Q: What is the target, and where does the binder sit?

A: It is a Hedgehog/intein hint domain protein from Ruminococcus callidus, possibly just one domain of it. The site is mostly helical, with nonpolar side chains flanked by polar ones.

Q: The target sequence is: MATIALYKDKLNGVGGLIDNIIKSSNNLDTQLGTLKSTLQGVSNSTYNLQDTVNSISSSSKTEKEKVNDLKKLNKQVTEFITTTVKRDNSARDEINKSKKDFYAKVQLFKAGLRKKCHRKDCG

The starting 75-residue minibinder is: SFLEDILEIIMKVLKTMRKNVKDVLDKALKKAKKHKLDDKDKEKLAKLLKKIDADNLKEFEKNEDKIVKEFKDDD

The predicted pose of the binder on its target:
């Protein structure tokens, strides 16, 4: 088994990890919205919680920026896997072709040897 | 190696996301302690903060632990 095949499986596992993180972050965004609404409901008494609500909005924006960073990383990893598998298969094909050419030359050499031995045996 | 570099980036992002959420939850908790909220509002807020921690911060931590465990030295 080629080392590239093992790395492909591990790199696809990275994609799954990124997807799980993105899913958790999407759920978090919903829950931060609920937290904002809860704090706004409480703050209509005499207490000003707007600074905390603003911090939650800023936190939600930061989470979305990091999710975008992870999506970009996932795209680059996927492109790397695709490119690396393509190159490795091409190199393997070249080696197999060289191996077939070598064995064909060996068979021609053997045939030439029999013709020489055939003359000597007849003699 | 390339795999280690990728996992290090993901780890940094996870730690940033977890700290960012933790900081917001800690700020919300501080404000809740400073306000004389009735018991209903305190319970509602505590329940929500617990749920955010369980659903998100603990999940980020599990993913961080998975990265460490998966790519620990394989002697």
């Amino acid at each position: 088994m080629a080392t590239i095949a093992l790395y492909k499986d591990k790199l696809n596992g990275v994609g799954g990890l990124i997807d799980n993180i993105i899913k958790s972050s999407n759920n978090l965004d919903t829950q931060l919205g609920t937290l904002k609404s809860t704090l706004q409901g409480v703050s209509n008494s005499t207490y000003n919680l707007q600074d905390t609500v603003n911090s939650i909005s800023s936190s939600s924006k930061t989470e979305k920026e990091k999710v975008n960073d992870l999506k970009k990383l996932n795209k680059q990893v996927t492109e790397f896997i695709t490119t690396t598998v393509k190159r490795d298969n091409s190199a393997r094909d070249e080696i197999n072709k060289s191996k077939k050419d070598f064995y064909a030359k060996v068979q021609l050499f053997k045939a030439g040897l029999r013709k020489k031995c055939h003359r000597k045996d007849c003699g | 190696s390339f795999l280690e570099d990728i996992l290090e980036i993901i780890m940094k992002v996870l730690k940033t996301m977890r700290k960012n959420v933790k900081d917001v939850l800690d700020k919300a908790l501080k404000k809740a302690k400073k306000h004389k909220l009735d018991d209903k509002d305190k319970e509602k807020l505590a329940k929500l903060l617990k749920k955010i921690d369980a659903d998100n911060l603990k999940e980020f931590e599990k993913n961080e632990d998975k990265i460490v465990k998966e790519f620990k030295d394989d002697d």

How are its mutants judged?

A: All structures and binding effects are computed, reflecting a prediction of the interface rather than a measurement. Each mutant is made from the running best and compared with it.

Q: What does Leu37Tyr do in the binder's loop?

A: It is expected to reduce affinity. Both side chains touch target Val42, but helix 1 loses contacts, suggesting that the ring shifts the fit.

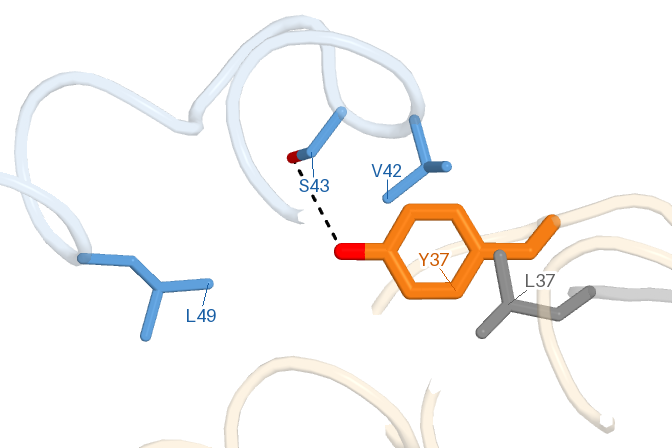
Leu37Tyr near target Val42 and Leu49, with the old side chain gray, the new orange and target residues blue. The close-ups each come from a single predicted structure, whose polar contacts are dashed; the text follows the consensus of the predictions, so the two can differ.

Q: And Phe71Val, in helix 2?

A: It scores about level with the start and is dropped. Neither residue holds a steady target contact.

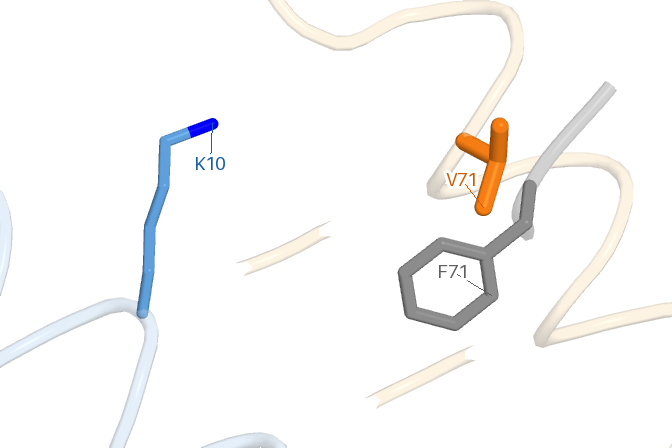
Phe71Val near target Lys10.

Q: What about Val68Glu, in the same helix?

A: This mutant is predicted to bind more tightly and becomes the running best. Neither residue engages the target, so contacts don't explain the gain.

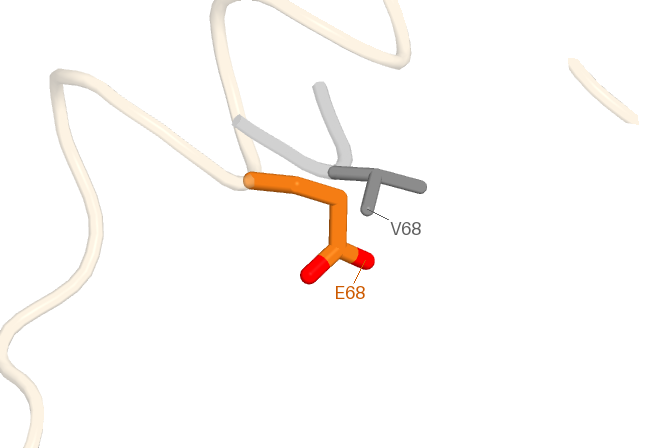
Val68Glu, with no target residue nearby.

Q: Ile6Gln in helix 1, with Glu59Asp in helix 2?

A: The pair scores far below the running best. Ile6 rests against target Val77 and Phe102, whereas Gln6 meets target Val14. Asp59 gains a hydrogen bond to target Ser24, which may not repay the lost nonpolar packing.

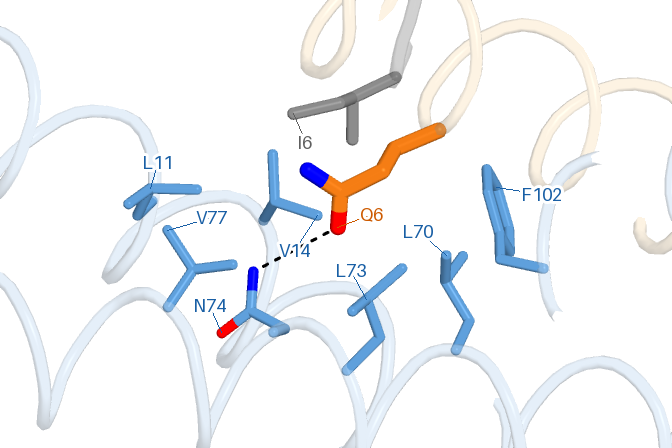
Ile6Gln near target Val14, Val77 and Phe102.

Q: His35Glu in the loop, with Glu70Leu in helix 2?

A: Together they are expected to enhance affinity, and both are kept. Position 35 retains target Tyr47 but loses target Leu49. Where Glu70 only grazes target Lys10, the leucine lies against target Gly13 and Leu17. Binder Glu59 and Asn63 also gain hydrogen bonds to target Ser24. Either mutation could be responsible.

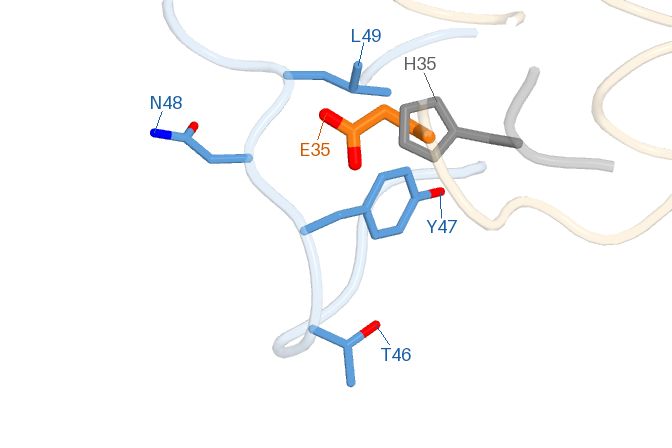
His35Glu near target Tyr47 and Leu49.

Q: How does Ile10Lys, in helix 1, fare?

A: It is expected to be a far weaker binder. Ile10 nestles among target Leu17, Ile18 and Leu73, while the mutant cannot be placed reliably. Burying a charge in that greasy patch is probably costly.

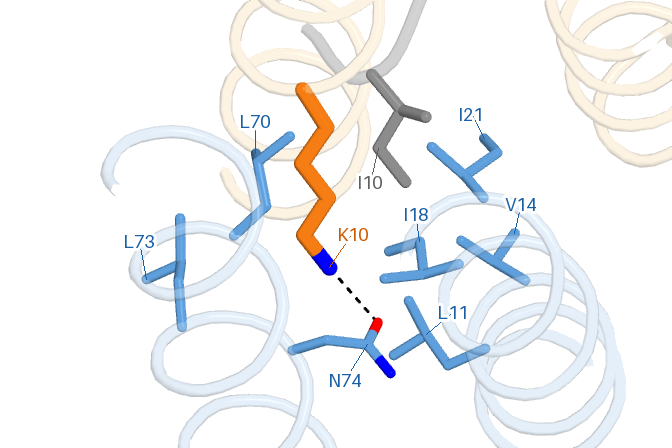
Ile10Lys near target Ile18 and Leu73.

Q: Phe2Tyr in helix 1, with Lys66Arg in helix 2?

A: Predicted affinity hardly changes, and neither is kept. The ring trades target Phe80 and Phe102 for target Lys99 and Tyr103. Arg66 preserves the charge and the contact with target Leu17, adding target Asn20.

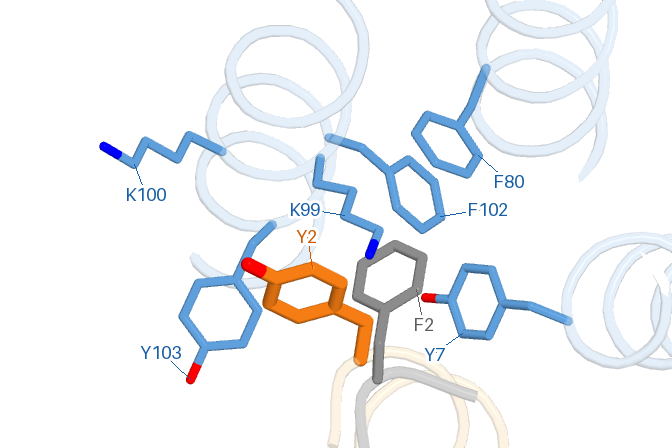
Phe2Tyr near target Phe80, Lys99, Phe102 and Tyr103.

Q: Lys44Ile and Leu45Ala, both in helix 2?

A: This mutant is predicted to bind far more weakly. Both original residues lean on target Thr38, and Leu45 also on target Leu39. Ile44 only brushes the threonine, and alanine seems too short to reach either.

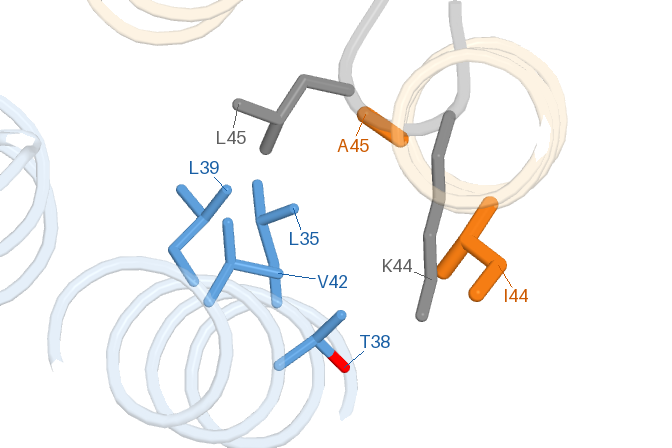
Lys44Ile and Leu45Ala near target Thr38 and Leu39.

Q: What happens with Ile9Pro and Leu37Val?

A: They score below the running best. Ile9 touches target Val106, Phe109 and Lys110; proline loses these and may distort helix 1. Val37 keeps target Tyr47 and adds target Val42.

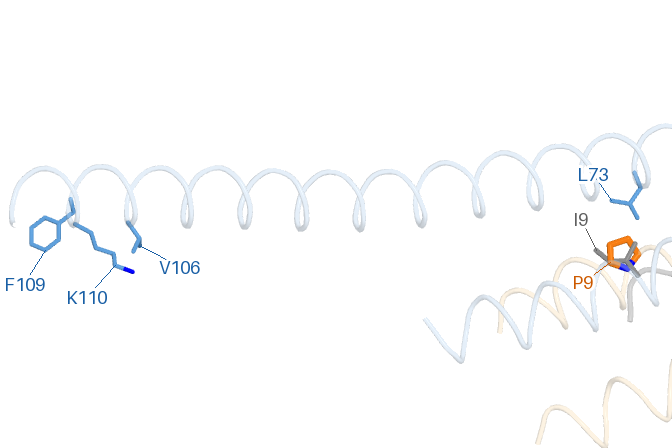
Ile9Pro near target Val106, Phe109 and Lys110.

Q: And Lys19Tyr, in helix 1?

A: Expected affinity is about the same, so lysine stays. Neither side chain settles against the target.

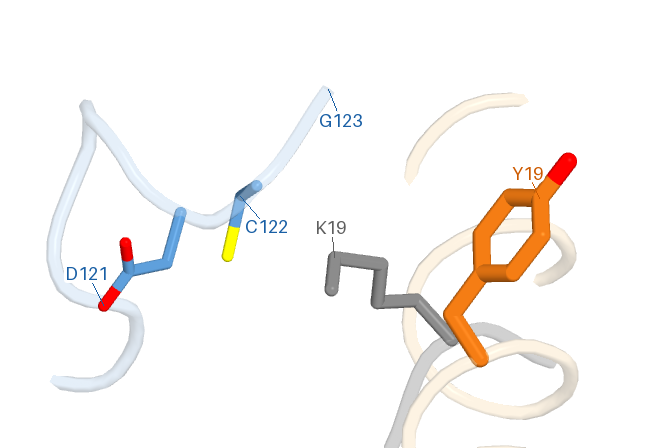
Lys19Tyr near target Asp121 and Cys122.

Q: Lys27Gln, further along that helix?

A: It scores about level and is not kept. Lys27 has no steady partner in the running best, and glutamine merely skims target Ser55.

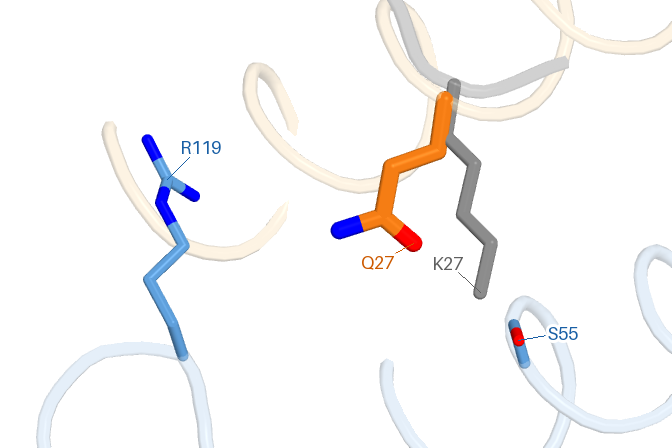
Lys27Gln near target Ser55 and Arg119.

Q: What about Phe2Leu with Leu37Trp?

A: The pair is expected to reduce affinity. Leu2 keeps target Phe102 but exchanges target Phe80 for target Tyr103 and Val106. Trp37 keeps target Tyr47 and adds target Leu39 and Leu49, which binder Leu45 and Lys31 respectively lose. The bulky ring may simply displace existing packing.

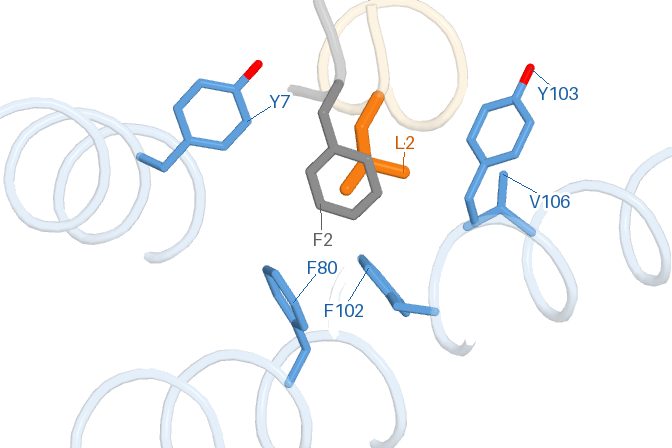
Phe2Leu near target Phe80, Phe102 and Tyr103.

Q: Val13Phe and Lys19Arg, both in helix 1?

A: A far weaker binder is expected. Phe13 keeps valine's contacts with target Lys66 and Leu70 and adds target Ile21, while binder Met17 loses target Ile21 and Lys66. Position 19 still has no steady partner, so crowding by the ring is a plausible cause.

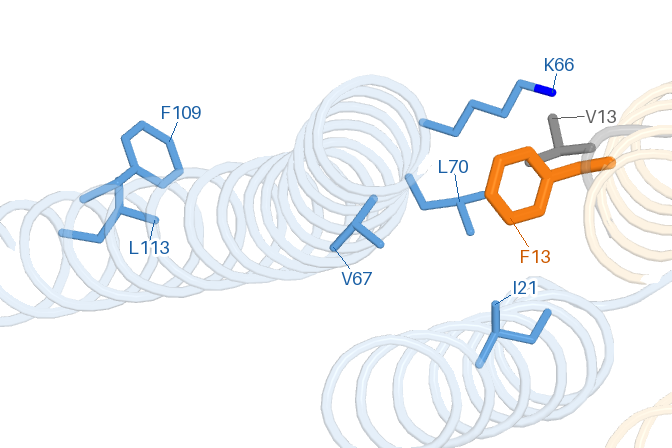
Val13Phe near target Ile21, Lys66 and Leu70.

Q: How about Ile9Leu with Leu37His?

A: This mutant is predicted to bind more weakly. Leu9 keeps target Val106 and Phe109 and swaps target Lys110 for target Leu73. The more polar His37 loses target Tyr47, perhaps loosening the loop.

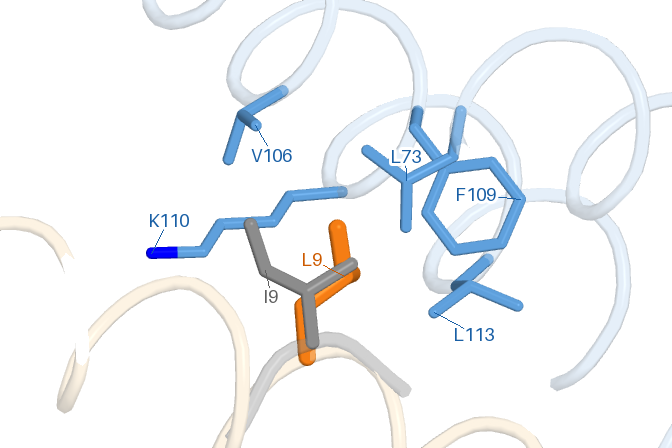
Ile9Leu near target Leu73, Val106 and Phe109.

Q: Leu3Glu in helix 1, with Leu70Gln in helix 2?

A: They score above the running best and are carried forward. Glu3 still touches target Lys10, now with a complementary charge, and adds target Leu11. Gln70 gives up target Gly13 but keeps target Leu17 and hydrogen-bonds to the backbone of target Lys10. Binder Arg18 also gains a salt bridge to target Glu63. Polar groups may suit this end of the site, though neither mutation is tested alone.

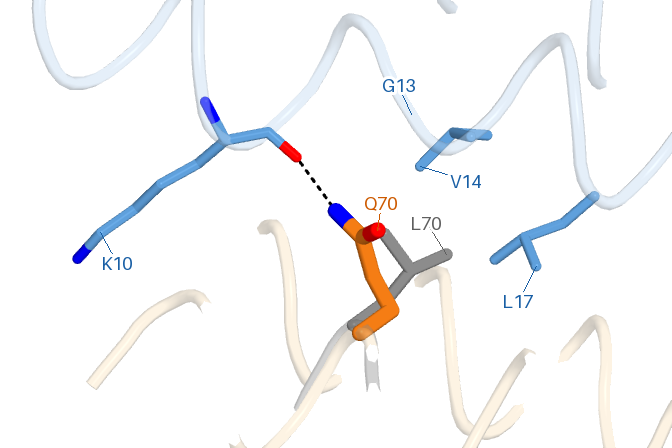
Leu70Gln near target Lys10, Gly13 and Leu17.

Q: Leu7Val and Met17Ile, in helix 1?

A: They are expected to reduce affinity sharply. Met17 spans target Ile21, Glu63 and Lys66, but the shorter, branched isoleucine reaches only the glutamate. Val7 loses leucine's faint touch on target Val14 and Leu17. Lost reach may explain the drop.

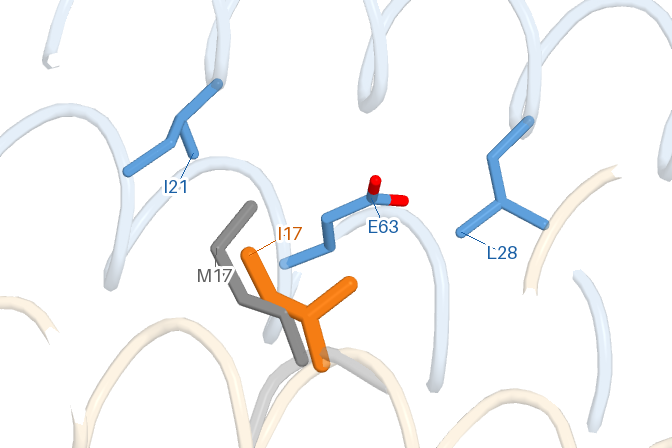
Met17Ile near target Ile21 and Glu63, with the old binder overlaid on the new pose.

Q: Leu25Ile in helix 1, with Asp55Gln in helix 2?

A: This mutant scores far below the running best. Ile25 loses light contact with target Leu32 and Leu35, while Gln55 keeps the hydrogen bond to target Gln31 and adds packing there. These small changes explain little, though binder Ile6, Ile10 and Leu14 also lose nonpolar contacts.

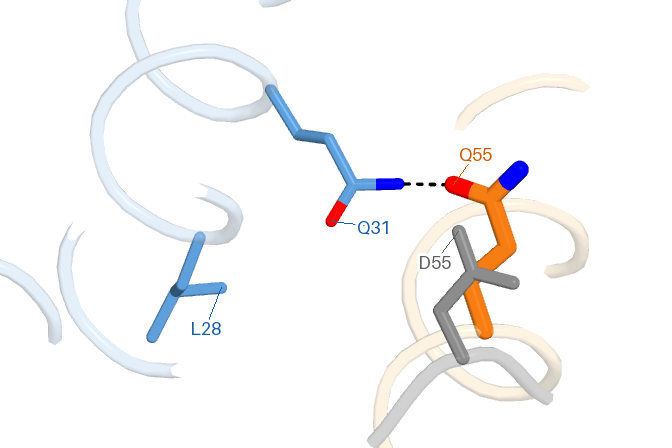
Asp55Gln near target Leu28 and Gln31.

Q: What do Phe2Leu and Glu35Arg do?

A: The mutant is predicted to bind far more weakly. Position 2 leaves target Leu11 and Phe80 for target Phe102, Tyr103 and Val106. Where Glu35 only skirts the target's loop, Arg35 meets target Leu49 and forms a salt bridge with target Asp51. Packing lost by binder Ile6 and Ile10 may outweigh this.

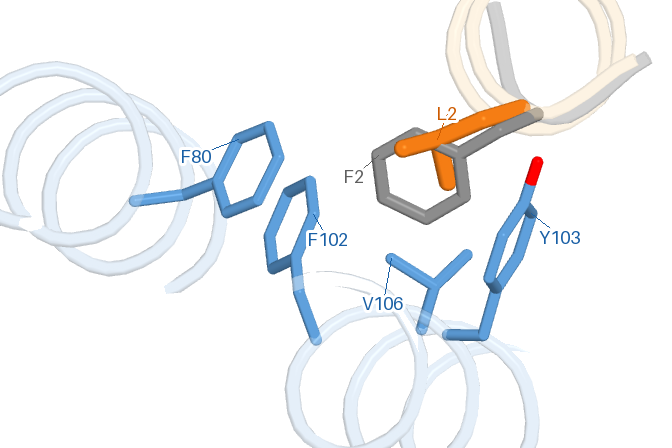
Phe2Leu near target Phe80 and Phe102, with the old binder overlaid on the new pose.

Q: Which design is best overall?

A: The one carrying Leu3Glu, His35Glu, Val68Glu and Glu70Gln. It is predicted to bind far more tightly than the start, with a confidently modelled interface.

Its sequence is: SFEEDILEIIMKVLKTMRKNVKDVLDKALKKAKKEKLDDKDKEKLAKLLKKIDADNLKEFEKNEDKIEKQFKDDD

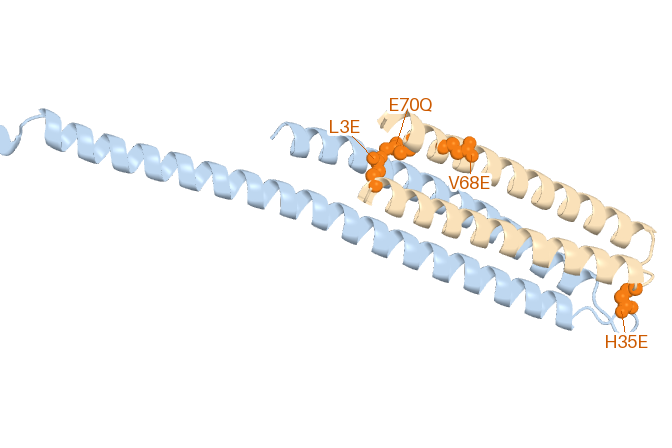
The final complex, with the target pale blue, the binder pale orange and changed side chains as orange spheres.

Q: What does this target want from a binder?

A: The predictions favor two helices with closely fitted nonpolar faces. On binder helix 1, that means aliphatic Ile6, Ile10 and Leu14, a small Val13, a long Met17 and probably an aromatic ring at position 2. On helix 2, Leu45, Leu48, Leu49 and Ile52 cover the patch around target Leu35 and Leu39. Around this core, they favor hydrogen-bond partners for target Ser24, Gln31 and Ser59, along with glutamates at binder positions 3, 35 and 68 and glutamine at 70, though only Glu68 is tested alone.

They argue against lysine at binder position 10 and tyrosine at 37. Less directly, paired mutations warn against polarity at 6, proline at 9, bulk at 13, and shorter side chains at 17 or 45.